Side-chain swaps in a nanobody against a MarR-type protein

The target is an HTH marR-type domain-containing protein from Alcaligenaceae.

Target sequence: MSSKRRPFFYIHQLEQLVRLQLESTLNPLGITAGQYMILSLISRHEPISSAELSRLVKITAQSMGEFIKYLERKDWILRREDPGNKRVLLIETTVAGRVLLRQCEQEVDNLEKEFFKSVSAQEMTLLEGILKKLSAGQH

Starting nanobody, numbered sequentially along the chain: EVQLVESGGGVVQPGGSLRLSCVASRIIKRMNVAAWYRQTPGNQRDWLATISYKGLTGYADSVKGRFTVSRDNAKNTVYLQMNSLRPEDTALYYCRDHVNDYWGQGTLVTVSS

Predicted complex (target, then binder):
């Protein structure tokens, strides 16, 4: 009997491993993998509204509100009035938030180097291309 | 219950220096991300500086070049070296452990001639 497994099983298995490793790496810094992703997106798109950020990540406004509340309580982000529309609050990272983000990125870089140590540079390039193709096809 | 203790505050003349210390209790195994804040009467606490356990730092523009945050991980202690002090630096200075959201009681710094 062939020992071939479906690609979805490998994807599921790897996702669980990556999540576990991200959580063990980031939780000591006071941030979850999800919170790290949101902080990173804010840093790249700032200034940005909560509504626009929700659309980028495709999560509920309630869930986004919880991420924003946490990051704001930690002083990693702040809100400012939009100069063009005083009713809109725009979100930006703080200097403290960017220091935390740099620490997170160093830890994730180290984690990725170890996780992919048996994968050649050529194989990584192919993998990244495949992952981008699959991700774009879904949403 | 007090988990962080600041010390080193005092009265100095403009242009003077002070070194603040923040010692974490043994219940805090490690301050993975620590920060210094200050507060003047009637105002919110203002962030000043952050340090990660690996020594990444960041500073508010108001103190950059004058203040230096550092740490001694063996002593579970974070420091704030304050140089070229000005009257507007007069405040209550707080240490914060960002991971556990603990704050110290504060140490008063007064800069006056």
């Amino acid at each position: 009997m062939s020992s071939k497994r479906r690609p979805f099983f490998y994807i599921h298995q790897l996702e669980q491993l990556v999540r576990l490793q991200l959580e063990s790496t980031l939780n000591p810094l006071g941030i979850t993998a999800g919170q790290y992703m949101i902080l990173s997106l804010i840093s790249r798109h700032e200034p940005i509204s909560s509504a626009e950020l929700s659309r980028l990540v495709k999560i509920t406004a309630q869930s986004m509100g919880e991420f924003i509340k946490y990051l704001e309580r930690k002083d990693w982000i702040l809100r400012r009035e939009d100069p063009g529309n005083k009713r809109v609050l725009l979100i930006e990272t703080t200097v403290a938030g960017r220091v935390l983000l740099r620490q997170c990125e160093q830890e994730v870089d180290n984690l990725e180097k170890e996780f992919f140590k048996s994968v050649s540079a050529q194989e990584m390039t192919l993998l990244e291309g495949i992952l981008k193709k699959l991700s774009a096809g879904q949403h | 219950e007090v988990q962080l203790v600041e010390s080193g505050g005092g009265v100095v003349q403009p242009g003077g220096s002070l070194r603040l210390s923040c010692v974490a209790s043994r219940i805090i195994k490690r301050m993975n991300v620590a920060a210094w804040y200050r507060q003047t009467p009637g105002n919110q606490r203002d962030w000043l500086a952050t340090i990660s356990y690996k020594g990444l730092t960041g500073y508010a523009d108001s103190v950059k070049g004058r203040f230096t945050v550092s740490r001694d991980n063996a002593k579970n202690t974070v420091y704030l070296q304050m140089n070229s002090l000005r009257p507007e630096d007069t405040a209550l200075y707080y240490c914060r452990d960002h991971v556990n959201d603990y704050w110290g009681q504060g140490t008063l710094v007064t800069v006056s001639s």

All structures and binding outcomes here are computed predictions, not measurements.

The first design swaps N to T at binder position 32 and G to L at position 58, and it is expected to be a weaker binder than the start. N32, in CDR1, rests against target P28 and hydrogen bonds to its backbone, while G58, in CDR2, only grazes target V95 and V99. The variant has no reliable pose. Threonine may fall short of the backbone, or leucine may crowd the valines. The starting sequence remains the baseline, the design on which further swaps are made.

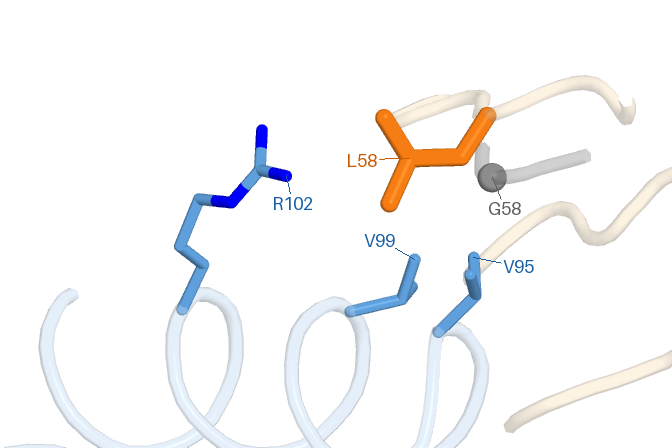
G to L at binder position 58, with the old side chain gray, the new one orange, and target V95, V99 and R102 blue. The close-ups each come from a single predicted structure, whose polar contacts are dashed; only those that persist from model to model count as bonds in the text.

Swapping T to M at position 50 and Y to S at position 53, both in CDR2, gives a predicted gain. T50 touches only target V99, whereas the longer, flexible methionine spreads across the nonpolar patch of target A96, V99 and L100. Y53 has no steady partner, but S53 hydrogen bonds to target Q103. Either change could account for the gain, and both enter the baseline.

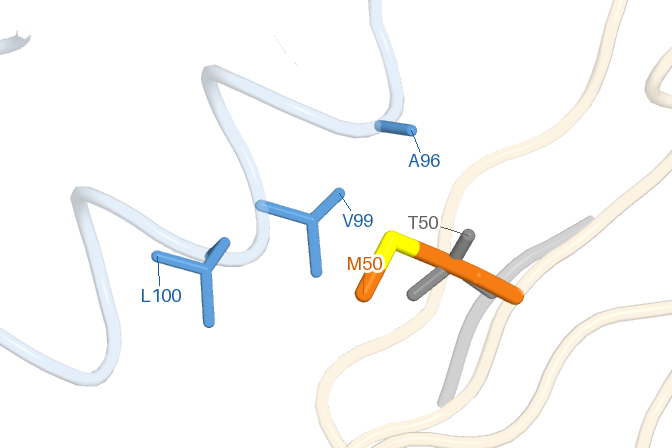
T to M at binder position 50, beside target A96, V99 and L100.

The next design swaps M back to T at position 50 and D to E at position 101. The predicted loss is large. In the baseline, M50 covers the nonpolar patch, and D101, in CDR3, forms salt bridges with target R73 and K74. The variant cannot be placed with confidence. Since the starting design docks with T50, suspicion falls on glutamate, which keeps the charge but holds it farther from the backbone.

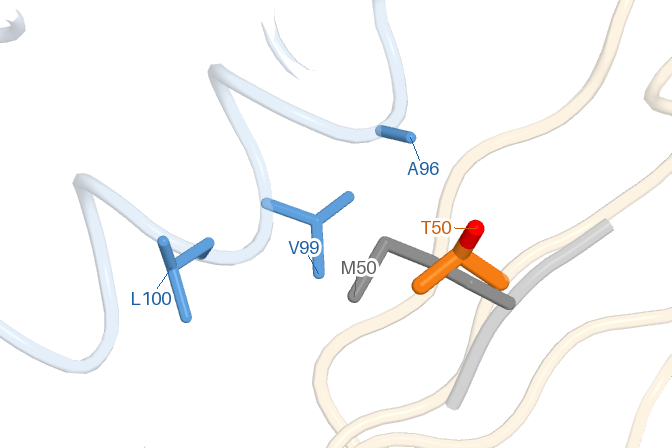
M to T at binder position 50, beside target A96, V99 and L100.

With H to A at position 98, in CDR3, the nanobody is expected to be a stronger binder. H98 hydrogen bonds to target K74 through both its backbone and its side chain, and alanine keeps only the backbone bond. The contacts do not explain why giving up a bond helps, though a smaller residue might let the loop settle more comfortably. A98 is carried forward.

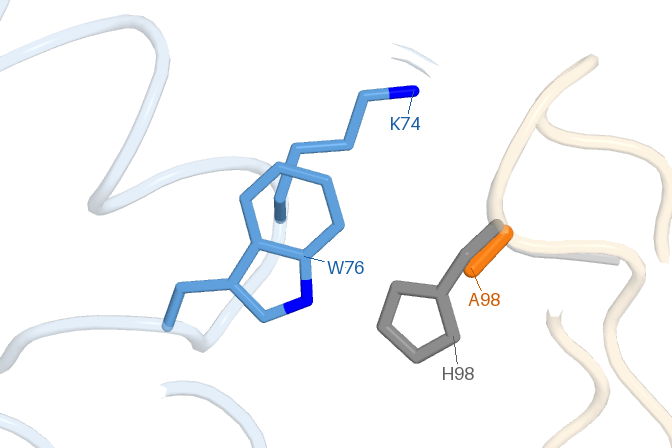
H to A at binder position 98, near target K74 and W76.

Swapping L to W at position 56 and D to Y at position 101 brings a large predicted loss. L56, in CDR2, lies against target R102 and Q103, and D101 pairs with target R73 and K74. No trustworthy pose emerges for the variant. Tyrosine cannot supply the negative charge, and tryptophan may be too bulky for the leucine's place, but their effects cannot be separated. Neither swap is kept.

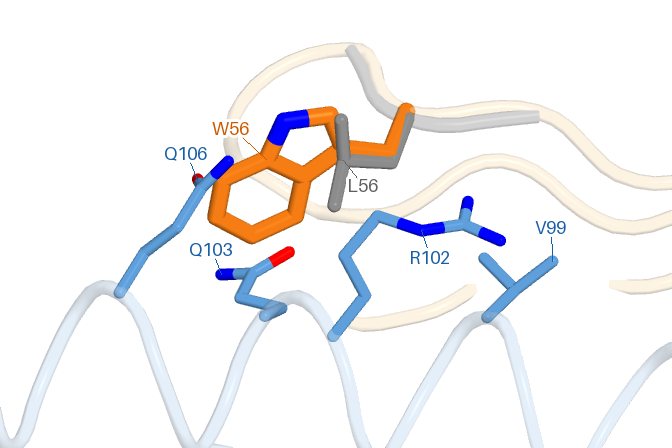
L to W at binder position 56, overlaid on the baseline pose with target V99, R102, Q103 and Q106.

A design with V to F at position 33 and D to A at position 101 is expected to be a much weaker binder. V33, in CDR1, makes hydrophobic contact with target L29 and L100. The variant's placement is uncertain, so the reasons are inferred: a phenyl ring may not fit beside those leucines, and alanine offers no charge to target R73 and K74. The baseline stands.

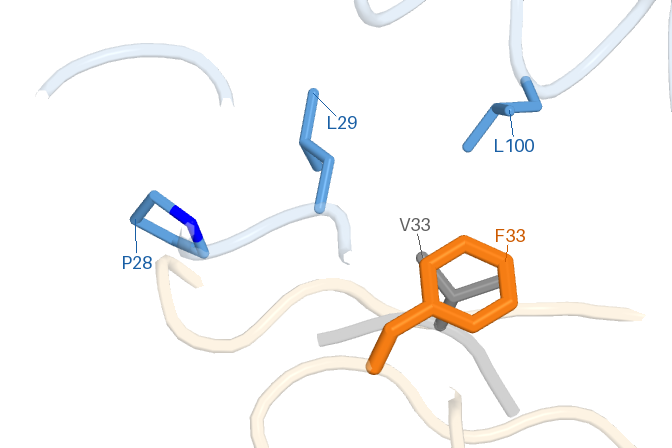
V to F at binder position 33, near target P28, L29 and L100.

Next come T to H at position 57 and R to I at position 96, for a large predicted loss. T57, in CDR2, merely brushes target V99. R96, in CDR3, forms a salt bridge with target D75 and a hydrogen bond to the backbone of target R73. The variant has no dependable pose, but isoleucine can make neither of arginine's polar interactions, so it is the likelier cause. Both swaps are dropped.

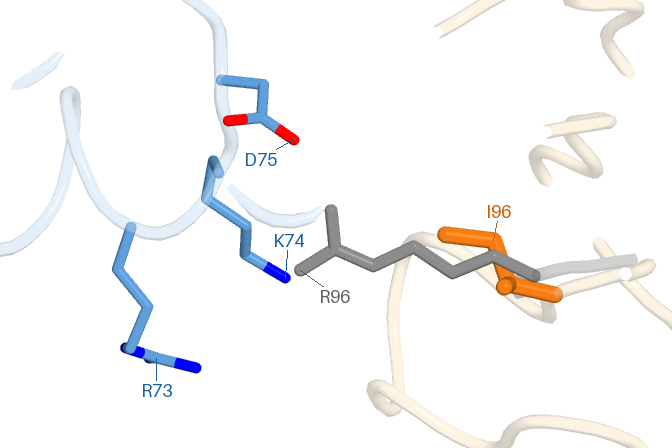
R to I at binder position 96, near target R73, K74 and D75.

Swapping S to E at position 53 and Y to W at position 59 is expected to make a far weaker binder. S53 hydrogen bonds to target Q103 through its backbone and side chain, while Y59, also in CDR2, hardly reaches target V95. The new contacts cannot be assigned reliably. Glutamate replaces a compact hydroxyl with a longer, charged group that may disturb the bonding to Q103, although tryptophan could also contribute. The baseline is unchanged.

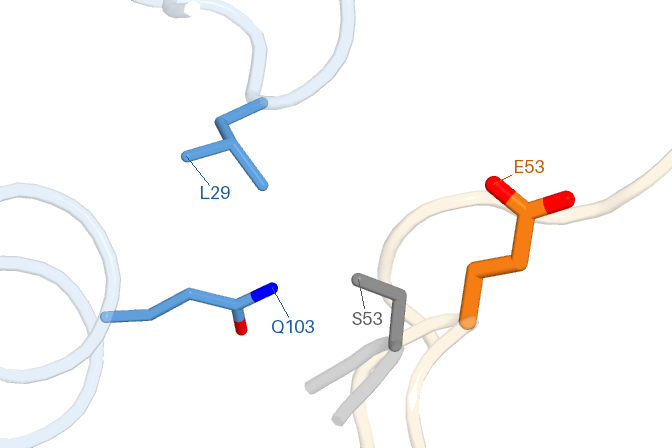
S to E at binder position 53, near target L29 and Q103.

On its own, D to G at position 101 produces a large predicted loss. Glycine removes the side chain that pairs with target R73 and K74 and rests against K74, and the nanobody no longer docks convincingly. This design isolates position 101, whose earlier swaps all came with a second change. Together with the glutamate, tyrosine and alanine designs, it suggests that this basic patch favors a negative charge at aspartate's short reach. D101 stays.

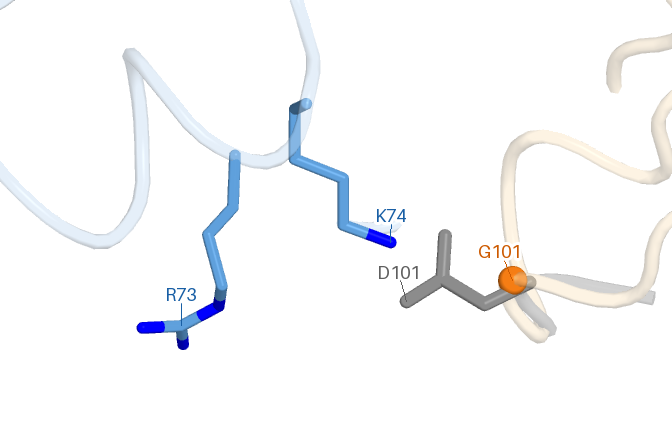
D to G at binder position 101, beside target R73 and K74.

With K to L at position 54, in CDR2, the design is expected to be a weaker binder. K54 lies along target Q103 and forms a salt bridge with target E107. Leucine keeps the Q103 contact and adds one with target Q106, while binder Y37 gains contact with target D75. The salt bridge is gone, however, and the extra packing apparently does not make up for it. The baseline keeps its lysine.

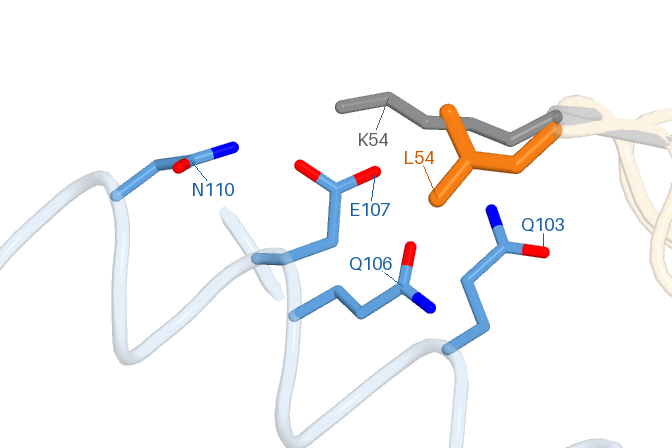
K to L at binder position 54, beside target Q103, Q106, E107 and N110.

Swapping S to E at position 52 and L to R at position 56 leads to a large predicted loss. S52, in CDR2, sits against target Q103 and hydrogen bonds to it, and L56 leans on target R102 and Q103. The variant finds no well-defined position. Glutamate may be too long for the serine's space, and arginine would bring a positive charge close to target R102. Neither is carried forward.

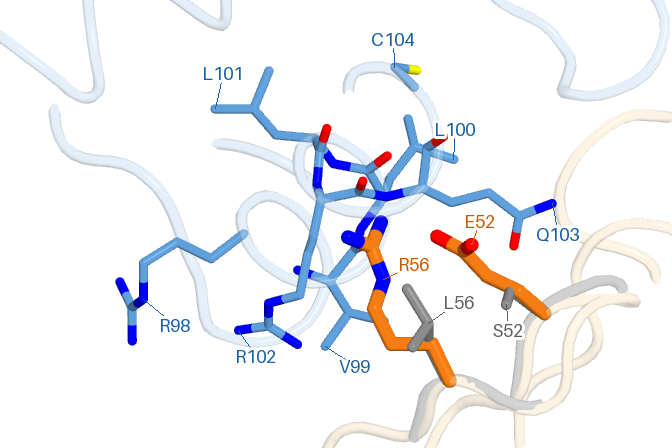
S to E at binder position 52 and L to R at position 56, overlaid on the baseline pose with target R98 through C104.

The design with S to T at position 52 and T to S at position 57 shows a predicted gain. T52 touches and hydrogen bonds to target Q103 just as serine does, and S57, like T57, only skims target V99. Elsewhere, binder N32 picks up packing against target P28. Threonine's extra methyl group might steady the loop, but the local contacts do not explain the gain or say which swap causes it. Both join the baseline.

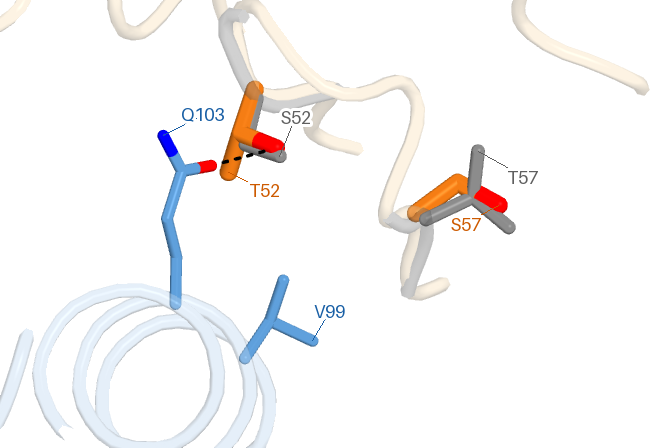
S to T at binder position 52 and T to S at position 57, near target V99 and Q103.

Swapping R to K at position 30 and T to A at position 52 gives a predicted loss. Position 30, in CDR1, has no steady target contact with either residue. A52 still touches target Q103 but lacks the hydroxyl to bond with it. Binder S53 also loses its hydrogen bond to Q103, and K54 its packing there, although M50 gains contact with target L100. The hydroxyl at position 52 may therefore help organize its neighbors. The baseline is retained.

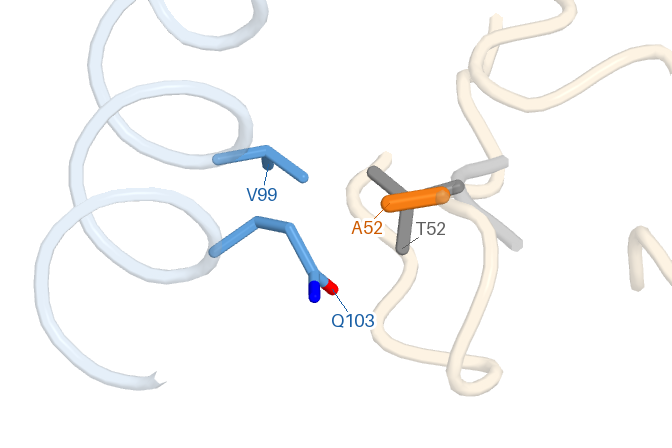
T to A at binder position 52, near target V99 and Q103.

With T to K at position 52 and Y to Q at position 59, the nanobody is expected to be a much weaker binder. T52 bonds to target Q103, whereas Y59 makes only glancing contact with target V95. The variant's pose is too uncertain to interpret. Lysine and glutamate at position 52 both accompany large losses despite opposite charges, which points to size, though neither is tested alone. Both swaps are set aside.

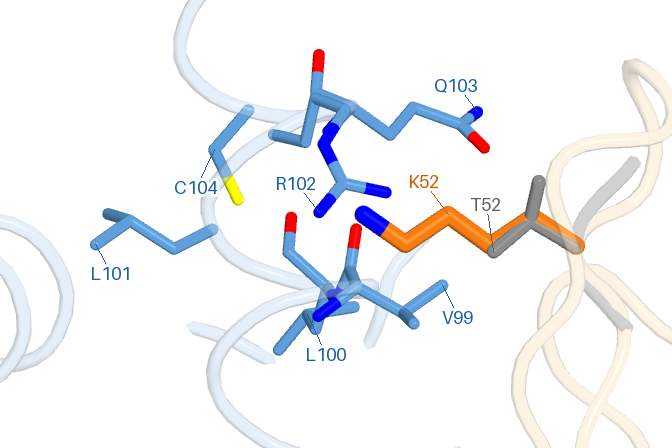
T to K at binder position 52, overlaid on the baseline pose with target V99 through C104.

Swapping V to E at position 33 and A to D at position 98 results in a large predicted loss. V33 rests on target L29, and the backbone of A98 hydrogen bonds to target K74. No credible arrangement is found for the variant. Each swap replaces a small nonpolar group with a carboxylate, which is costly to bury without a partner, and either could be responsible. The baseline holds.

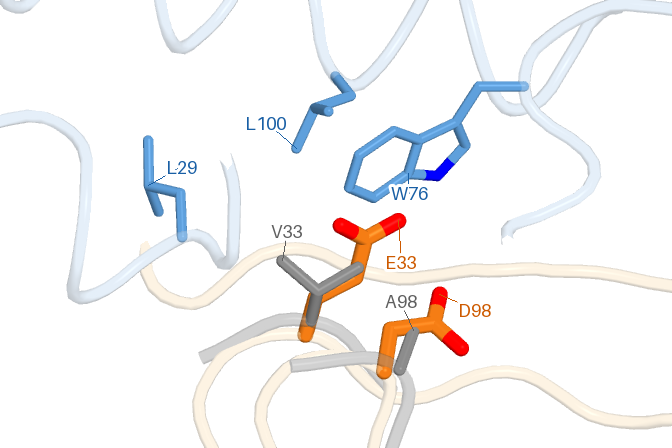
V to E at binder position 33 and A to D at position 98, overlaid on the baseline pose with target L29, W76 and L100.

The best design overall carries M50, T52, S53, S57 and A98 in place of the starting residues. It is expected to be a much stronger binder than the start, and its interface is predicted with confidence.

Final sequence: EVQLVESGGGVVQPGGSLRLSCVASRIIKRMNVAAWYRQTPGNQRDWLAMITSKGLSGYADSVKGRFTVSRDNAKNTVYLQMNSLRPEDTALYYCRDAVNDYWGQGTLVTVSS

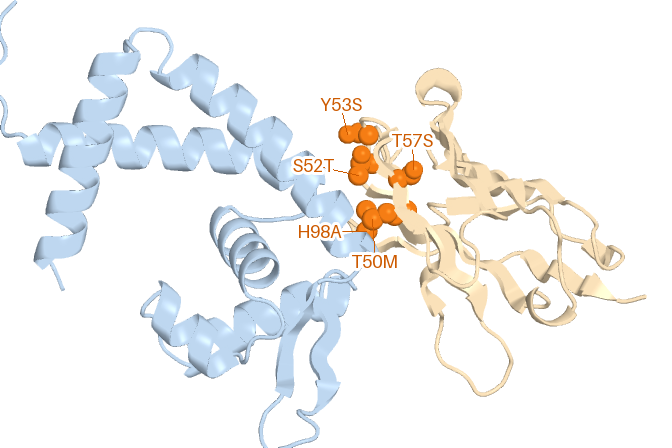
The final complex, with the target pale blue, the binder pale orange, and side chains that differ from the start as orange spheres.

Around target R73, K74 and D75, the predictions favor complementary charges. Binder D101 pairs with K74 in the final model, and binder R96 pairs with D75. A small alanine at position 98 is preferred to histidine and keeps the backbone bond to K74, while framework Y37 hydrogen bonds to D75. Binder N32, V33 and V99 cover the target stretch from P28 to G30.

Along the target helix from V95 to E107, the predictions favor hydrophobic side chains at one end and polar ones at the other. Binder W47 and M50 cover target V95, A96 and V99, and L56 lies against R102 and Q103. Small hydroxyl-bearing residues at positions 52 and 53 bond to target Q103, and binder K54 reaches target E107.

The clearest things to avoid, by these predictions, are removing the aspartate at position 101 and trading the K54 salt bridge for hydrophobic contact. Paired swaps argue more tentatively against losing R96 or the hydroxyl at position 52, and against bulky or charged side chains at positions 33, 52, 53, 56 and 98.